The target was endoplasmic reticulum resident protein 27 from Sauria.

Target sequence: MRSSILWGFYVMFFVGYAEEVSTSEGTVKGPRKPVLLEDVAATEAFINAAEVVVVGFFKDSERPEVSEFLIMVQNIPEVPFAIANGSQVLSHYNVTRNTISLFRMVDNKRQDVEIEDIKGLDANKLSRFVRANELRWVTEYNPMTAVGLFDSVVETHLLLLTNKSSPMHTEMMNKYREAAKLFQGKLLFILVDILAKGNDRVMSYFHLKKSQLPALAAYHTPDEEQEVLSLDDISVEIIKEFCDGFLQKLQAKEKLKTEDKVLKEEL

Starting nanobody, numbered sequentially along the chain: QVQLQESGGGLVQAGGSLRLSCAASGSISDFDTMGWYRQAPGKQREFVAISYTDVSKSAGSVKGRFTISRDNAKNTVYLQMNSLEPEDTAVYYCNVIEGMRRYWGQGTQVTVSA

All structures and binding outcomes here were computed predictions, and none was measured in an assay.

Asp32Glu vs. the starting sequence: predicted to be far weaker. The binder's Asp32, in CDR1, had formed a salt bridge with the target's Arg201, whereas the variant could not be placed reliably on the target. The charge was unchanged, so the longer side chain may have fitted poorly.

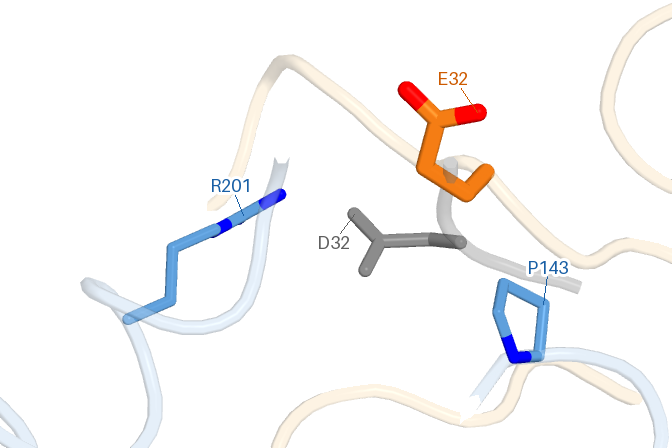
Asp32Glu laid onto the parent's pose near target Pro143 and Arg201, with the old side chain gray, the new one orange and target residues blue. Dashes in these pictures mark polar contacts in a single prediction; a bond that most other predictions lack is treated as absent in the text.

The Ile28Glu replacement sharply decreased the binder's predicted affinity. Ile28, in CDR1, had made no lasting contact with the target, so the contacts did not explain why the variant lacked a dependable binding mode.

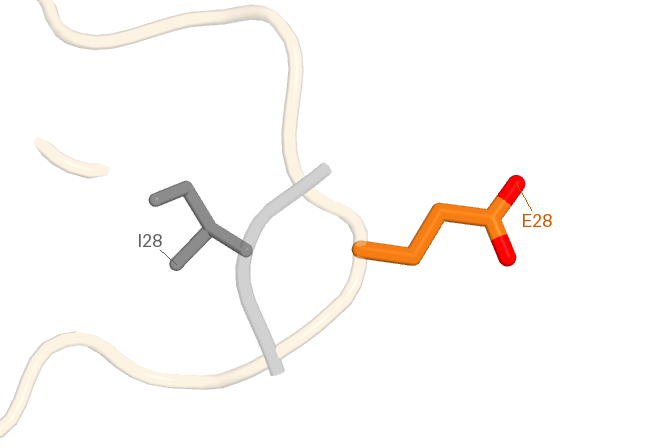
Ile28Glu, with no target residue close enough to be drawn.

With Ser27Asp/Phe31Met/Asp32His in CDR1, the binder was predicted to bind more loosely. Asp27 picked up a salt bridge to the target's Arg201, while His32 gave up that pairing, hydrogen-bonded to target Tyr141 and lay against Pro143 and Ala146. Met31 lost the contact Phe31 had made with target Lys197, and the binder's Ile97 left target Val147. No single replacement could be blamed.

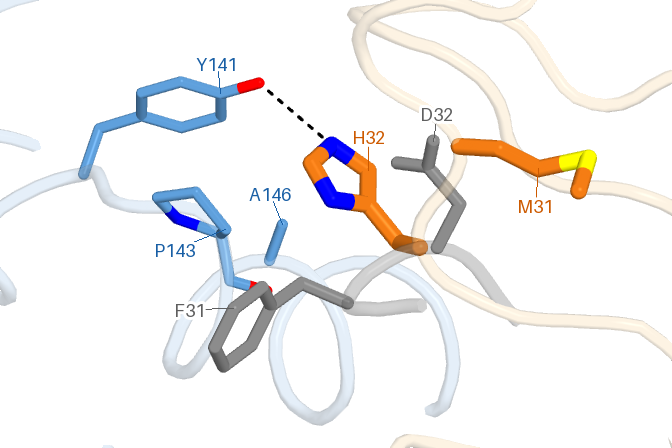
Phe31Met/Asp32His near target Tyr141, Pro143 and Ala146, with the old binder laid onto the new pose.

Met100Phe — predicted call: better. Met100, in CDR3, had sat in a hydrophobic pocket formed by the target's Leu159, Val202, Tyr205, Phe206 and Tyr219. Phe100 kept those contacts and the backbone hydrogen bond to Tyr219, and also reached Tyr141, Phe150, His157 and Ile190. A broad, rigid ring probably filled this aromatic-rich pocket more completely than a slender methionine. This candidate became the parent sequence.

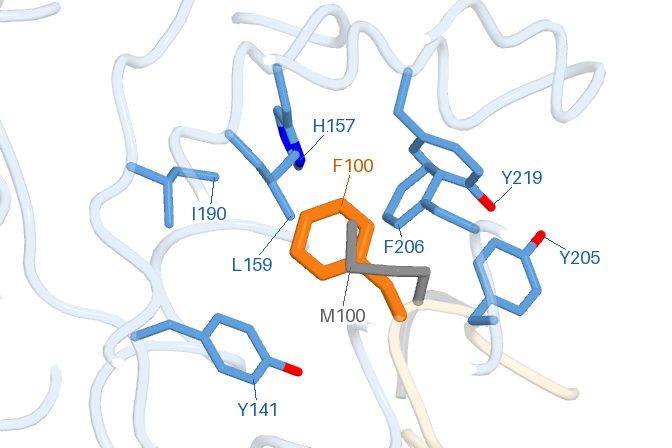
Met100Phe among target Tyr141, His157, Leu159, Ile190, Tyr205, Phe206 and Tyr219.

Arg101Lys vs. the parent sequence: stronger in the prediction. At this CDR3 position, both side chains rested against the target's Tyr205 and formed a salt bridge with its Glu224, so the contacts left the gain unexplained. Lys101 joined Phe100 in the parent sequence.

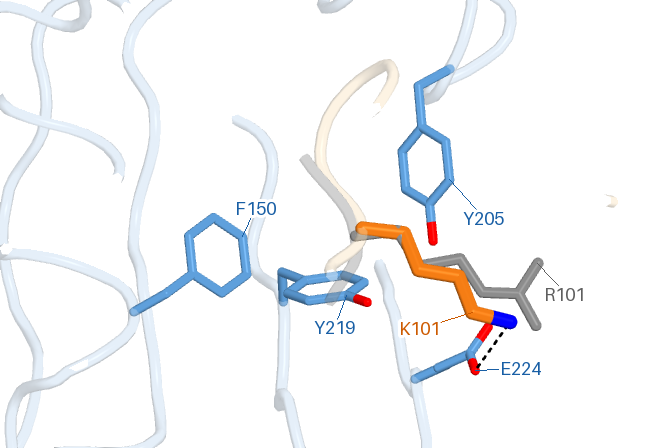
Arg101Lys beside target Phe150, Tyr205, Tyr219 and Glu224.

The Tyr52Phe replacement left the binder's predicted affinity about the same. Either ring at this CDR2 position lay against the target's Pro143, suggesting that the hydroxyl contributed little. The parent sequence kept Tyr52.

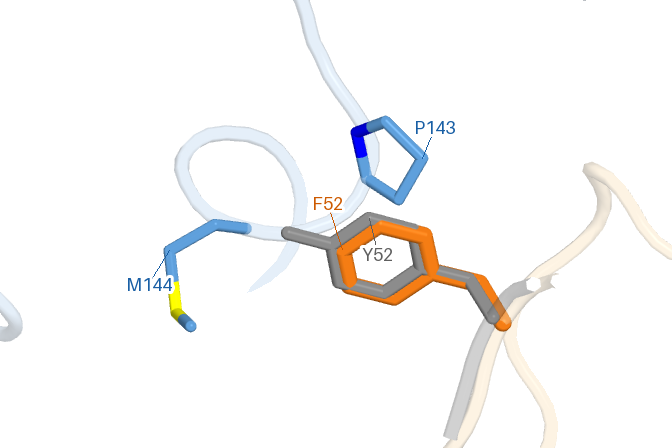
Tyr52Phe beside target Pro143 and Met144.

Carrying Phe31Trp/Lys57Arg/Phe100Ser, the binder was expected to bind far more loosely. No trustworthy complex emerged. In the parent, Phe31 had met the target's Lys197 and Gly198, and Lys57 in CDR2 had grazed its Met144. A small, polar serine in place of the pocket-filling Phe100 was the likeliest cause, although that replacement was not isolated.

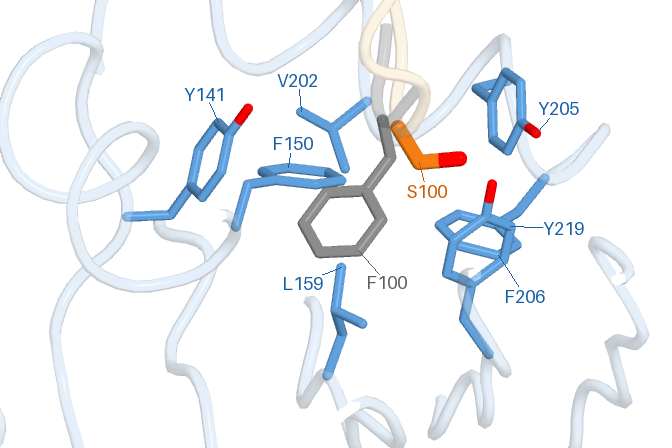
Phe100Ser laid onto the parent's pose among target Tyr141, Phe150, Leu159, Val202, Tyr205, Phe206 and Tyr219.

Tyr52Phe/Gly99Arg/Arg102Trp — predicted call: far worse. The variant's position on the target was uncertain. Tyr52Phe had been neutral alone, which pointed to the CDR3 replacements. Gly99, whose backbone had hydrogen-bonded to the target's Tyr141, may have had no room for a long side chain. Arg102 had lain against target Phe150 and formed a salt bridge with Asp151, a charge pairing tryptophan could not supply.

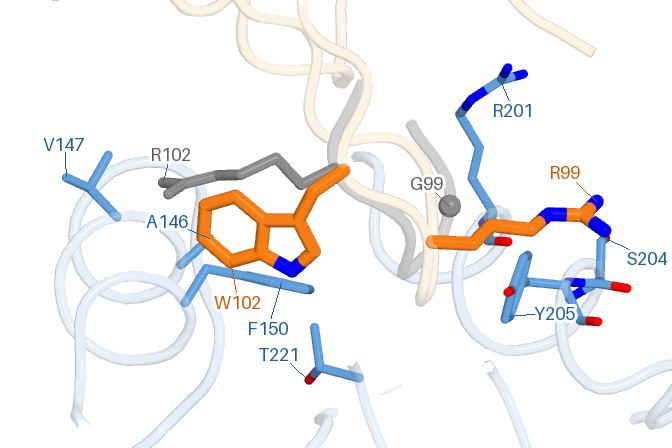
Gly99Arg/Arg102Trp laid onto the parent's pose near target Ala146, Val147, Phe150, Arg201, Tyr205 and Thr221.

Thr33Asn/Ser58Tyr/Phe100Ile vs. the parent sequence: computed to be far weaker. Ile100 stayed in the pocket but no longer reached the target's Tyr141, Phe150, His157 or Ile190. Asn33 in CDR1 only brushed target Pro143 and Val147, and Tyr58 in CDR2 lost the faint contact Ser58 had made with target Arg128. The binder shifted, gaining CDR2 contacts while Ser27 and Ser29 left target Arg201 and Phe31 left Lys197. An underfilled pocket was a plausible cause, but the replacements could not be separated.

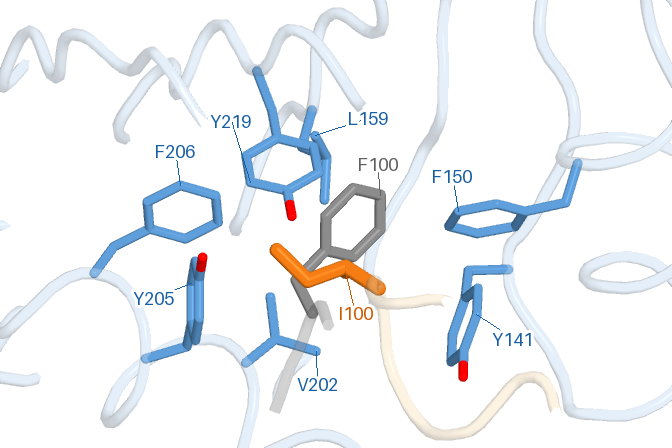
Phe100Ile among target Tyr141, Phe150, Leu159, Val202, Tyr205, Phe206 and Tyr219.

Within the binder, Gly99Ala decreased the predicted affinity. Ala99 kept the backbone hydrogen bond to the target's Tyr141 and newly pressed against its Arg201 and Tyr205, while the binder's Arg102 gained a hydrogen bond to the backbone of target Phe150. However, Ser27 lost its backbone hydrogen bond to Arg201, and Asp32 no longer lay closely against that residue. Even a methyl group seemed to crowd this spot and disturb CDR1.

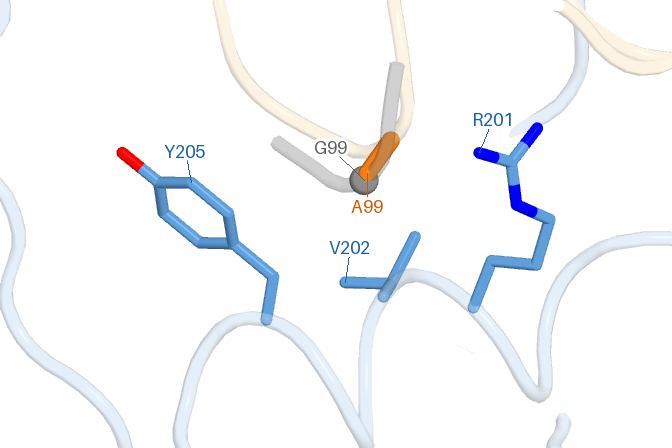
Gly99Ala beside target Arg201, Val202 and Tyr205.

With Phe100Tyr/Lys101Tyr/Arg102Leu, the binder was modelled as binding far more loosely. Tyr100 held most of the pocket and hydrogen-bonded to the target's His157, but lost Ile190. Tyr101 lay along target Arg201, Ser204 and Tyr205, and Leu102 only skimmed Glu224. Both CDR3 salt bridges were gone, and the binder shifted, losing CDR1 contacts with target Arg201 and Lys197. The missing charges probably mattered, though a hydroxyl in the hydrophobic pocket could also have been costly.

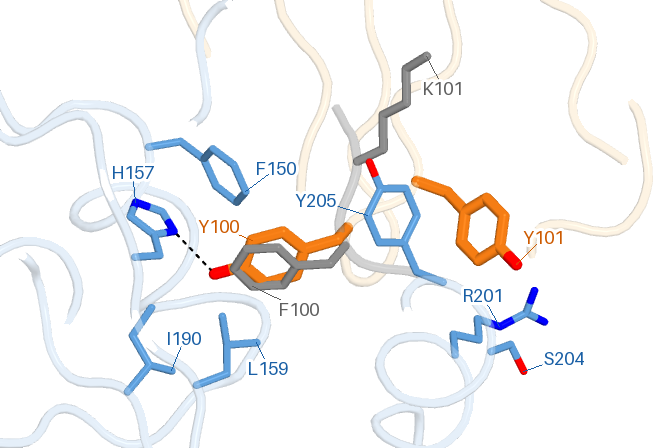
Phe100Tyr/Lys101Tyr near target Phe150, His157, Leu159, Ile190, Arg201, Ser204 and Tyr205.

Ile50Val/Phe100Gly/Lys101Ser — predicted call: far worse. No credible arrangement with the target was found. The replacements shortened the CDR2 side chain that had covered target Met144 and Val147, removed the ring from the pocket and took away the charge that had paired with target Glu224. Losing the ring probably cost most, though the effects were not separated.

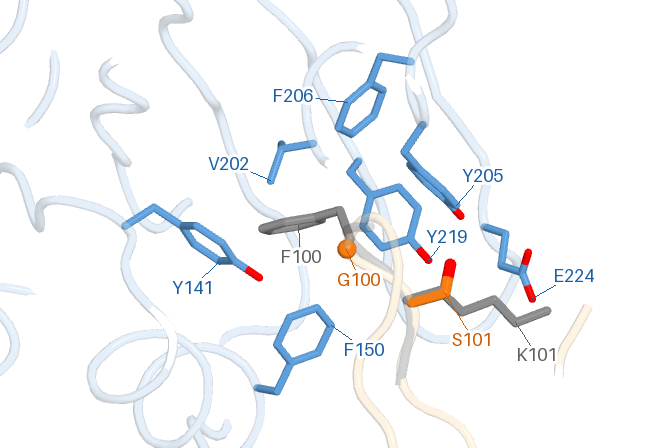
Phe100Gly/Lys101Ser laid onto the parent's pose near target Tyr141, Phe150, Val202, Tyr205, Phe206, Tyr219 and Glu224.

Ser27Gly/Gly99Thr/Arg102Glu vs. the parent sequence: expected to be far weaker. This candidate could not be positioned with confidence. Ser27 had bonded to the target's Arg201 through its backbone, which glycine could in principle still do. More likely, threonine crowded a position where even alanine had been unfavorable, or Glu102 was repelled by target Asp151, the former partner of Arg102.

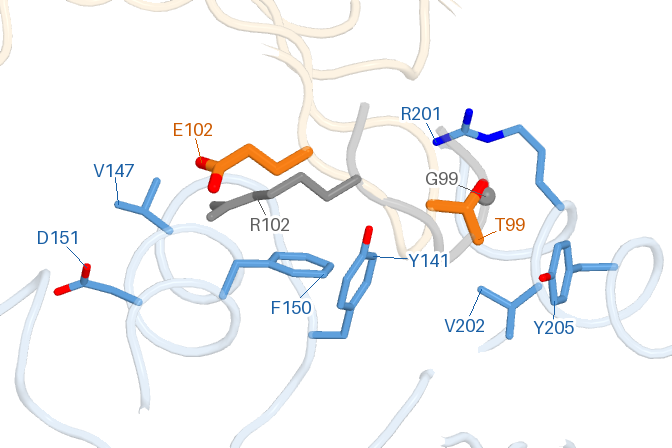
Gly99Thr/Arg102Glu near target Tyr141, Val147, Phe150, Asp151, Arg201, Val202 and Tyr205.

The Thr33Asn/Asp54Glu/Lys57Ile replacements increased the binder's predicted affinity. Where Thr33 had only grazed the target's Pro143, Asn33 settled against it and hydrogen-bonded to its backbone. Ile57 turned a glancing contact with target Met144 into a firm one, as suited two nonpolar side chains. Position 54 in CDR2 stayed clear of the target, and the framework's Lys63 lost its packing against target Arg128. Credit could not be divided, and Asn33 had made no such hydrogen bond in the earlier, shifted candidate with Ile100. All three replacements entered the parent sequence.

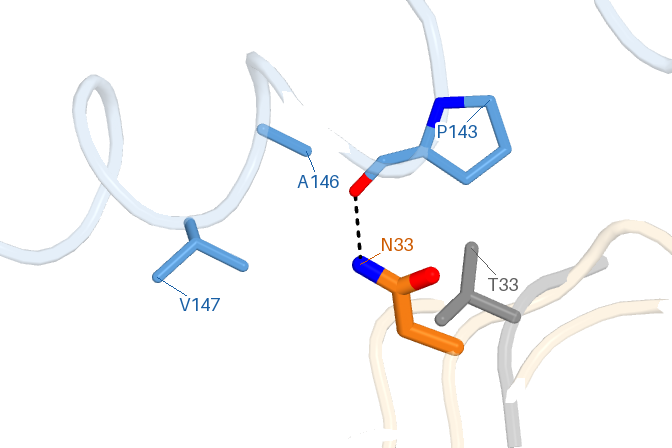
Thr33Asn beside target Pro143, Ala146 and Val147.

With Tyr52Gly, the binder was predicted to bind more loosely. Removing the ring ended its contact with the target's Pro143, and Asn33 lost its hydrogen bond there. Ile97 left target Ala146 and Glu98 drew back from Arg201, although Ser29 gained a hydrogen bond to Arg201. Since phenylalanine had been tolerated, the ring itself seemed to matter, perhaps also by steadying its neighbors.

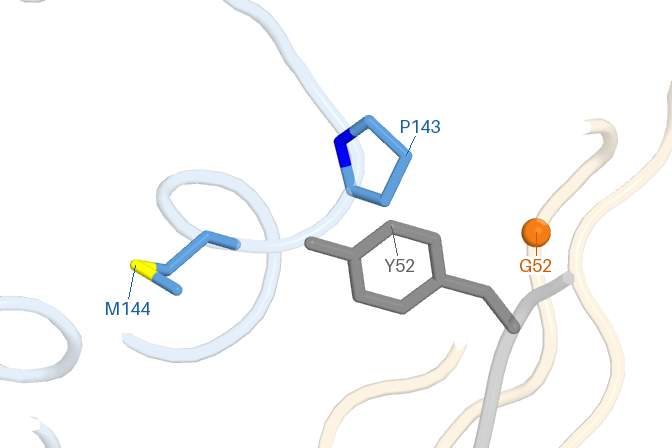
Tyr52Gly beside target Pro143 and Met144.

The best design carried Thr33Asn/Asp54Glu/Lys57Ile/Met100Phe/Arg101Lys. It was predicted to bind far better than the starting nanobody, with a confidently modelled interface.

Final sequence: QVQLQESGGGLVQAGGSLRLSCAASGSISDFDNMGWYRQAPGKQREFVAISYTEVSISAGSVKGRFTISRDNAKNTVYLQMNSLEPEDTAVYYCNVIEGFKRYWGQGTQVTVSA

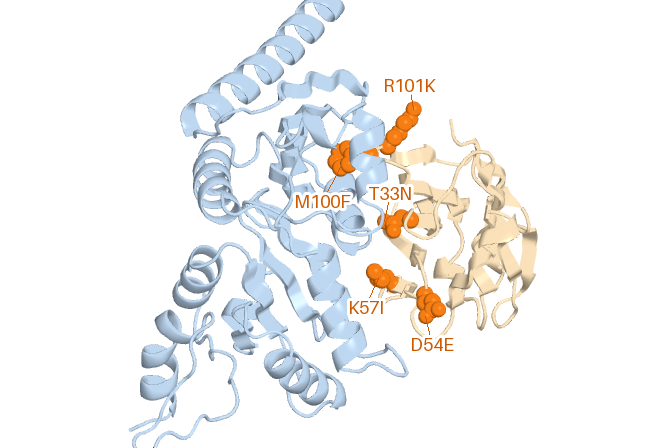
The final complex, with the target pale blue, the binder pale orange and the side chains that differ from the start shown as orange spheres.

Overall, the predictions favored phenylalanine at binder position 100, filling the target pocket lined by Tyr141, Phe150, His157, Leu159, Ile190, Val202, Tyr205, Phe206 and Tyr219. They favored glycine just before it and positive charges just after, with Lys101 facing target Glu224 and Arg102 facing Asp151, which also hydrogen-bonded to the framework's Tyr37. The target's Arg201 was met by the acidic Asp32 and Glu98 and by the backbone of Ser27. The target surface from Pro143 to Phe150 suited mostly nonpolar partners: an aromatic ring at 52, the framework's Phe47, and isoleucines at 50, 57 and 97, with Asn33 adding a hydrogen bond.

The replacements to avoid, by these predictions, were glutamate at 28 or 32, alanine at 99 and glycine at 52. Larger residues at 99, small or branched residues at 100 and loss of the positive charges at 101 and 102 were also disfavored, though these were only tried alongside other replacements.